# Designing a binder for a peptidoglycan-binding protein

The target is a peptidoglycan-binding protein from Rhodobacterales.

Target sequence: MRAIAMFLFLALSTPITAQSVTQSEIIQVQGLLADMGYRAEVGSVDGVMGPGTSTAISAFQRDMGKRVTGQPSAELIVQLRRLHGHGWDRGKVLATGPSFDCDRASSPAEKGICSDARLSRRDRDVAKSYAAALARSSQKDSVRASQREWIGRRNSCGGDIRCLDNAMTGQISILGRF

Starting binder sequence: MLSEEEKEDRKEIGYELLQNMKKNPEAFKQSKFFQVGLGFLHDIFKDLLEDGKITKEEFEEIFEDQR

Every structure and every binding effect described here is inferred by computation, not observed in an experiment.

1. Mutant E12D + L38M, made from the starting design; the target binding is predicted to be enhanced, and this becomes the best design so far. On helix 1 of the binder, E12 forms a salt bridge with the target's R82, while D12 makes only slight contact with it. On helix 3, neither L38 nor M38 has a lasting contact with the target. The binder also shifts its pose. These contacts do not explain the gain, since the one clear change is a loss.

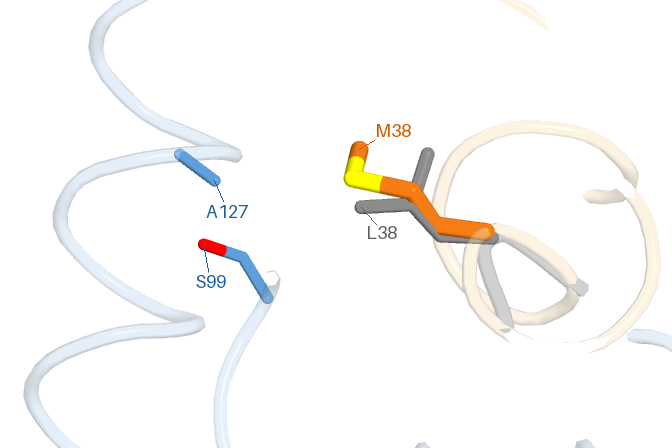
Close-up of L38M, with the old side chain in gray, the new one in orange and the target's S99 and A127 in blue; the old binder is laid onto the new pose. Dashes in these pictures mark polar contacts in a single prediction; only those that persist from model to model count as bonds in the text.

2. Q30K + F40L is expected to weaken binding greatly, so the best design so far stays as it was. The binder's F40, on helix 3, packs against the target's L83, H86, G87 and W88; L40 keeps all of these but G87. Residue 30, on helix 2, has no steady contact before or after. As the pose shifts, the binder's S31 leaves the target's D63 and K32 loses its salt bridge with the target's E41. Leucine lacks phenylalanine's aromatic ring, which may cost some packing here.

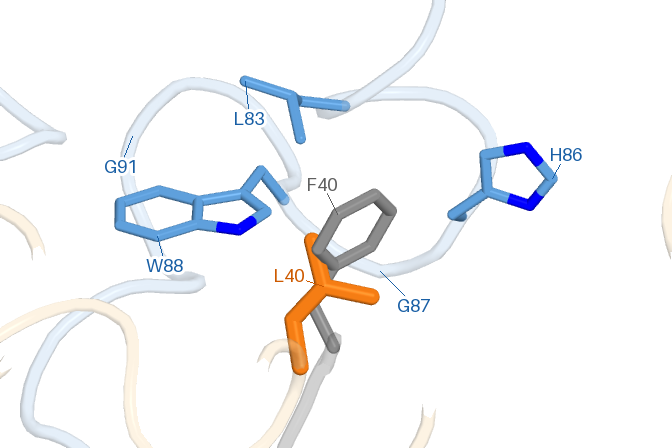
Close-up of F40L, with the target's L83, H86, G87, W88 and G91.

3. Binding after F33D + E64R is predicted to be much weaker, and the substitutions are dropped. F33, on the binder's helix 3, sits among the target's M36, F60, M64, L83 and W88. E64, in a loop, forms a salt bridge with the target's R144. With both replaced, the model no longer places either residue reliably. A charged aspartate probably suits this largely oily pocket poorly, and R64 would put a positive charge where the target already has one.

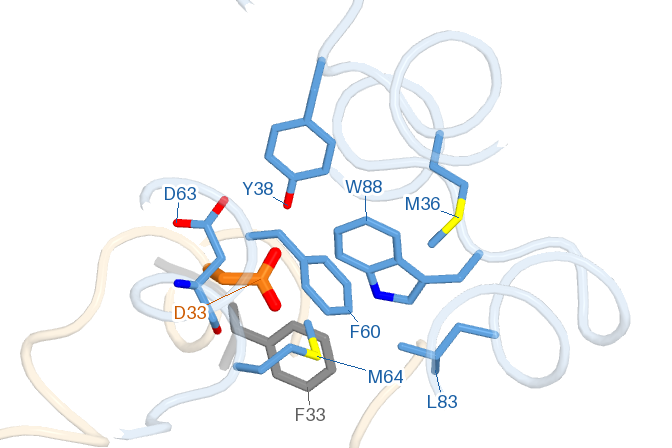
Close-up of F33D, with the target's M36, Y38, F60, D63, M64, L83 and W88.

4. Mutant R10G + R67E; the target binding is predicted to be strongly diminished, and the best design so far is kept. On helix 1, the side chain of R10 hydrogen-bonds to the backbone of the target's H86 and packs against that residue, despite lying close to the like-charged R90 of the target. G10 keeps only a hydrogen bond from its own backbone to H86. Residue 67, in a loop, has no steady contact either way. Glycine has no side chain to pack with, a likely part of the loss.

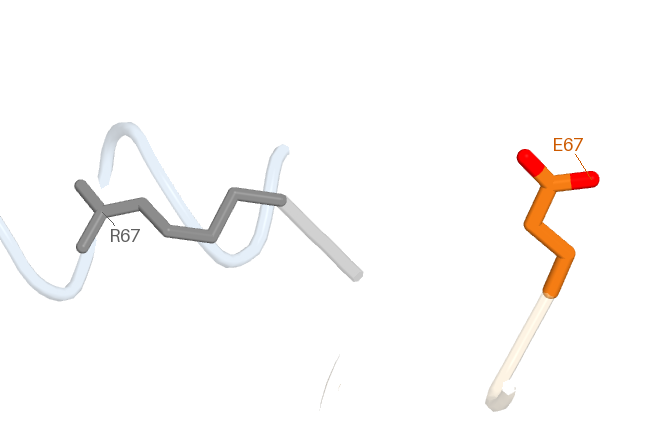
Close-up of R67E, with the old binder laid onto the new pose.

5. L17Y + E64Q is expected to weaken binding greatly, so neither substitution is carried forward. On helix 1, L17 packs against the target's M64, and Y17 does too. In the loop, Q64 loses the salt bridge that E64 makes with the target's R144, as an uncharged side chain must. The pose shifts as well: the binder's E16 trades the target's R82 for K66, and N20 no longer packs against M64. The two substitutions cannot be separated here.

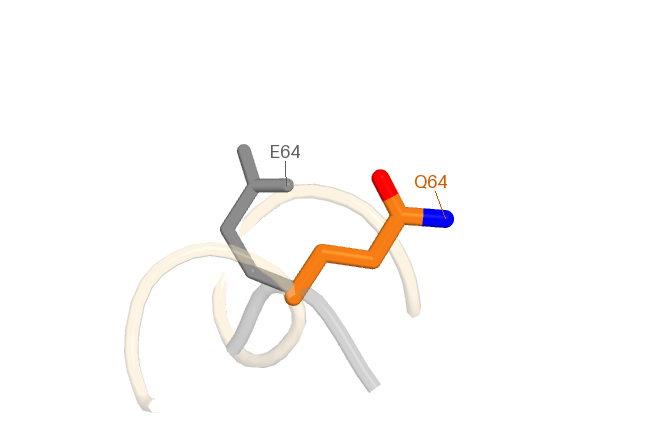
Close-up of E64Q, with the old binder laid onto the new pose.

6. Binding after F33Y + H42N is predicted to be much weaker, and the best design so far is unchanged. F33 again starts out packed among the target's M36, F60, M64, L83 and W88, whereas H42, also on helix 3, has no steady contact. Afterward, neither residue has a trustworthy position. Tyrosine keeps the aromatic ring but adds a polar hydroxyl, which may be unwelcome among these mostly nonpolar neighbors.

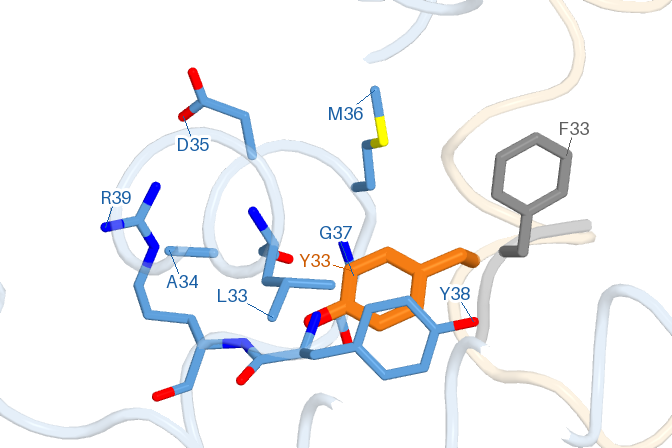
Close-up of F33Y, with the target's L33, A34, D35, M36, G37, Y38 and R39; the variant is laid onto the earlier design's pose.

7. Mutant F33Y + R67N; the target binding is predicted to be strongly diminished, and the design is set aside. Tyrosine returns to position 33 with a different partner: R67, a loop residue without steady target contact. Once more the model gives no dependable placement for either new residue. The added hydroxyl remains a plausible cause, though F33Y has still not been tried alone.

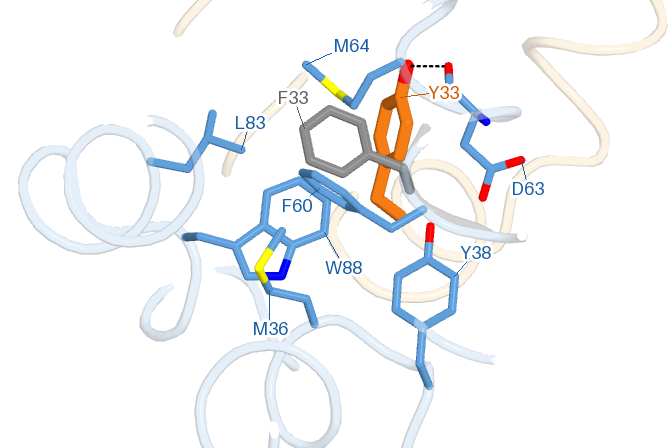
Close-up of F33Y, with the target's M36, Y38, F60, D63, M64, L83 and W88.

8. E6K + M38E is expected to improve binding, and it becomes the best design so far. On helix 1, E6 only grazes the target's H86, while K6 packs against it. Position 38 still has no steady contact. The pose shifts, so that the binder's L17 moves from the target's M64 to L83 and F33 gains Y38. Lysine's longer side chain may help it cover H86, but the gain belongs to the pair.

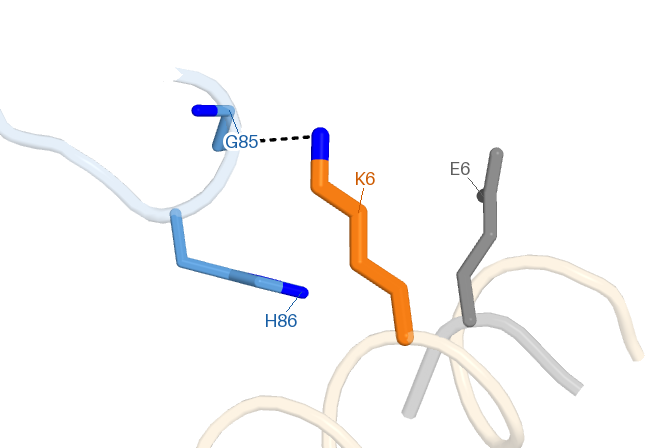
Close-up of E6K, with the target's G85 and H86.

9. Binding after D12E + K32P is predicted to be stronger, and this design becomes the new best. E12 returns to helix 1 and regains the salt bridge with the target's R82. At the start of helix 3, K32 packs against the target's G37 and pairs with its E41; P32 gives up that salt bridge but packs against both G37 and Y38. The binder's D9 now also packs against R82, and F40 against H86. Opposite charges at E12 and R82 offer a reasonable explanation, although K32P may contribute too.

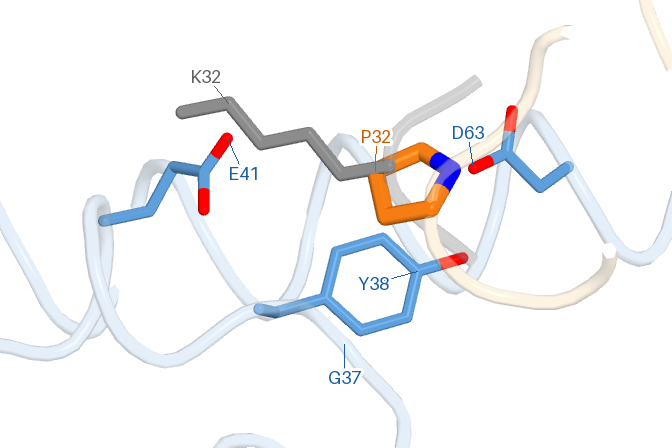
Close-up of K32P, with the target's G37, Y38, E41 and D63.

10. Mutant Q30N + F33M; the target binding is predicted to be strongly diminished, and the best design so far stands. F33 now packs against the target's M36, Y38, F60, M64, L83 and W88, but M33 retains only Y38 and F60. Residue 30 has no steady contact in either form. In the shifted pose, the binder's K6 loses the target's G85 and H86, which L2 now touches instead. Methionine is nonpolar but has no aromatic ring, a likely handicap in this pocket.

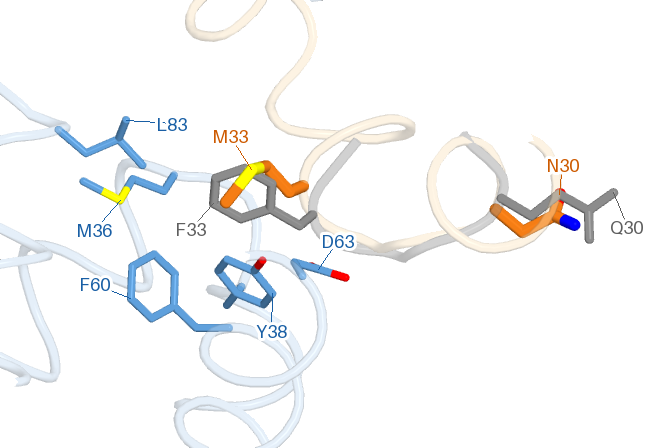
Close-up of F33M and Q30N, with the target's M36, Y38, F60, D63 and L83; the old binder is laid onto the new pose.

11. K6I + F33M is expected to weaken binding, and the best design so far does not change. The side chain of K6 hydrogen-bonds to the backbone of the target's G85 and packs against H86; I6 packs against G85 alone. M33 again keeps just Y38 and F60. The binder's D9 and R10 also lose their hydrogen bonds to H86. Isoleucine's side chain cannot hydrogen-bond, which may add to the cost of losing the ring at position 33.

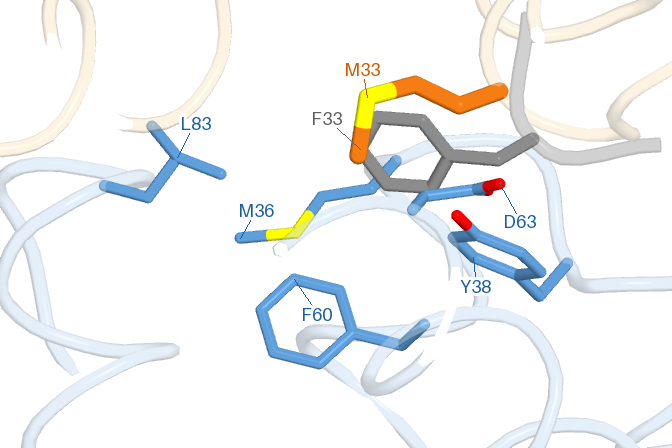
Close-up of F33M, with the target's M36, Y38, F60, D63 and L83; the old binder is laid onto the new pose.

12. Binding after D9Y + G37M is predicted to be much weaker, so both substitutions are discarded. On helix 1, D9 forms a salt bridge with the target's R82, hydrogen-bonds to H86 and packs against both. The binder's own G37, on helix 3, only brushes the target's W88. Neither replacement is placed with confidence. Tyrosine carries no negative charge to pair with R82, which probably matters.

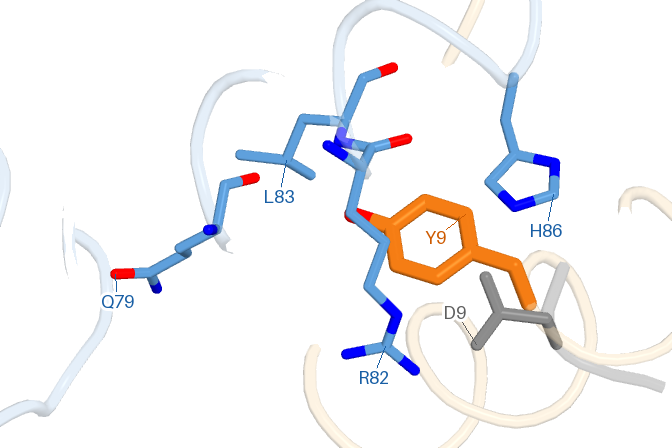
Close-up of D9Y, with the target's Q79, R82, L83 and H86; the variant is laid onto the earlier design's pose.

13. Mutant K6Q + L17I; the target binding is predicted to be diminished, and the best design so far remains. Q6 has only a faint contact with the target's H86 and loses K6's hydrogen bond to the backbone of G85. I17 packs against the target's M64, where L17 had only light contact with M64 and L83. Glutamine is shorter than lysine, which may explain its weaker reach.

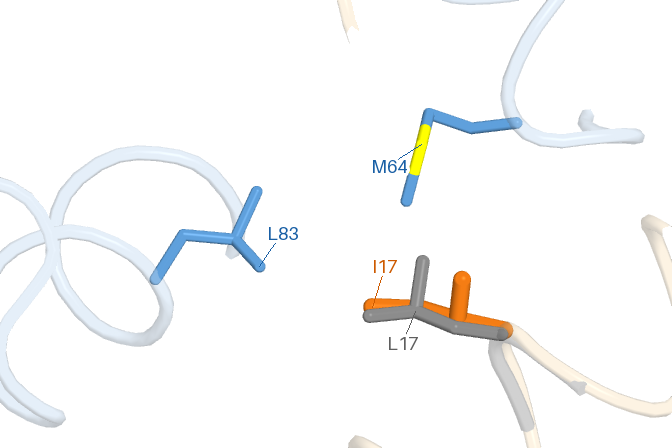
Close-up of L17I, with the target's M64 and L83; the old binder is laid onto the new pose.

14. R10T + F33M is expected to weaken binding greatly, and it is not kept. T10 still hydrogen-bonds to the target's H86 and packs against it. M33 holds more of the pocket this time, touching Y38, F60, D63, M64 and W88, but it loses M36 and L83. With so many contacts surviving, they account for the size of the drop only in part; the missing ring at position 33 is again a candidate.

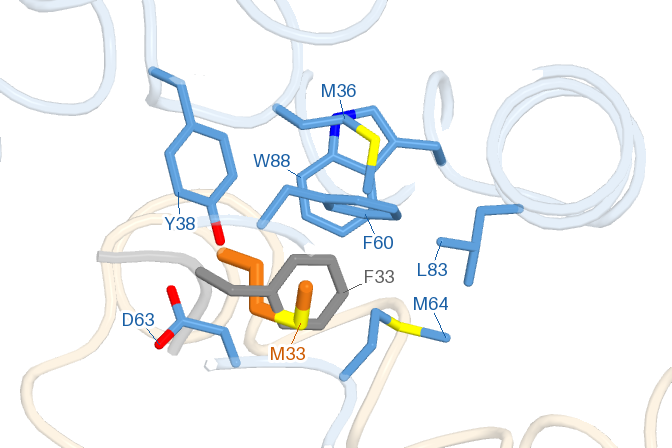
Close-up of F33M, with the target's M36, Y38, F60, D63, M64, L83 and W88.

15. Binding after I13A + D43N is predicted to be much weaker, and the best design so far is retained. On helix 1, I13 packs against the target's R82 and H86; A13 touches R82 and L83 in a different overall pose. On helix 3, D43's slight contact with the target's L94 disappears. Alanine is much smaller than isoleucine and so offers less surface for packing.

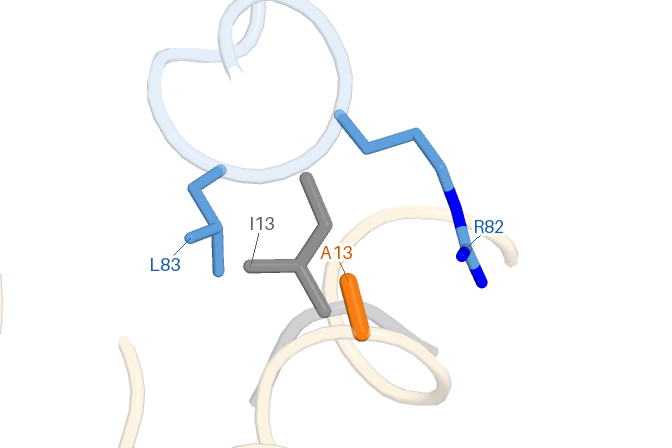
Close-up of I13A, with the target's R82 and L83; the old binder is laid onto the new pose.

16. Mutant E12D + R67Y; the target binding is predicted to be strongly diminished, and the design is rejected. D12 again has only marginal contact with the target's R82, in place of E12's salt bridge. Y67 brushes the target's D125, where R67 had no steady contact. Aspartate's shorter side chain may fall short of R82, yet the same substitution was part of an improved design earlier, so its effect seems to depend on its surroundings.

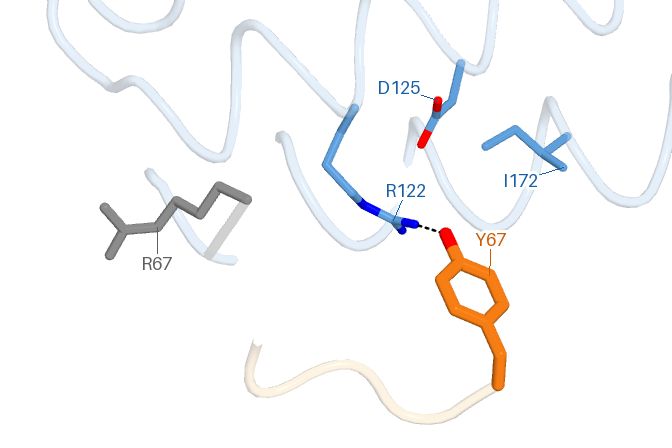
Close-up of R67Y, with the target's R122, D125 and I172; the old binder is laid onto the new pose.

The best design overall is the one carrying D12E + K32P. It differs from the start by E6K, K32P and L38E, and its binding is predicted to be far stronger.

Final binder sequence: MLSEEKKEDRKEIGYELLQNMKKNPEAFKQSPFFQVGEGFLHDIFKDLLEDGKITKEEFEEIFEDQR

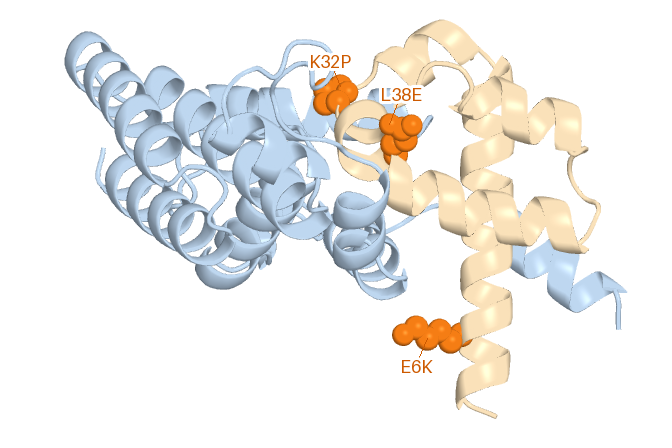
The whole final complex, with the target in pale blue, the binder in pale orange and the side chains that differ from the start as orange spheres.

What this target wants from a binder, as the predictions have it, is a charged helix beside an oily one. On helix 1, they favor acids at positions 9, 12 and 16 facing the target's R82, with the case for glutamate over aspartate at 12 still mixed. They also favor K6 and R10 near G85 and H86, and a bulky nonpolar residue at 13. N20 reaches the backbone of D63 and G65 but was never varied.

On helix 3, F33 is the clearest preference: aspartate, tyrosine and methionine all accompany weaker predicted binding, so polar, charged or ringless side chains are best avoided there. F40 likewise looks better aromatic, P32 suits G37 and Y38, and V36, never varied, packs against M36, G37 and W88. Position 38 lacks steady contact, so its role remains unclear. Because every design paired two substitutions, these preferences are leads for single-substitution tests.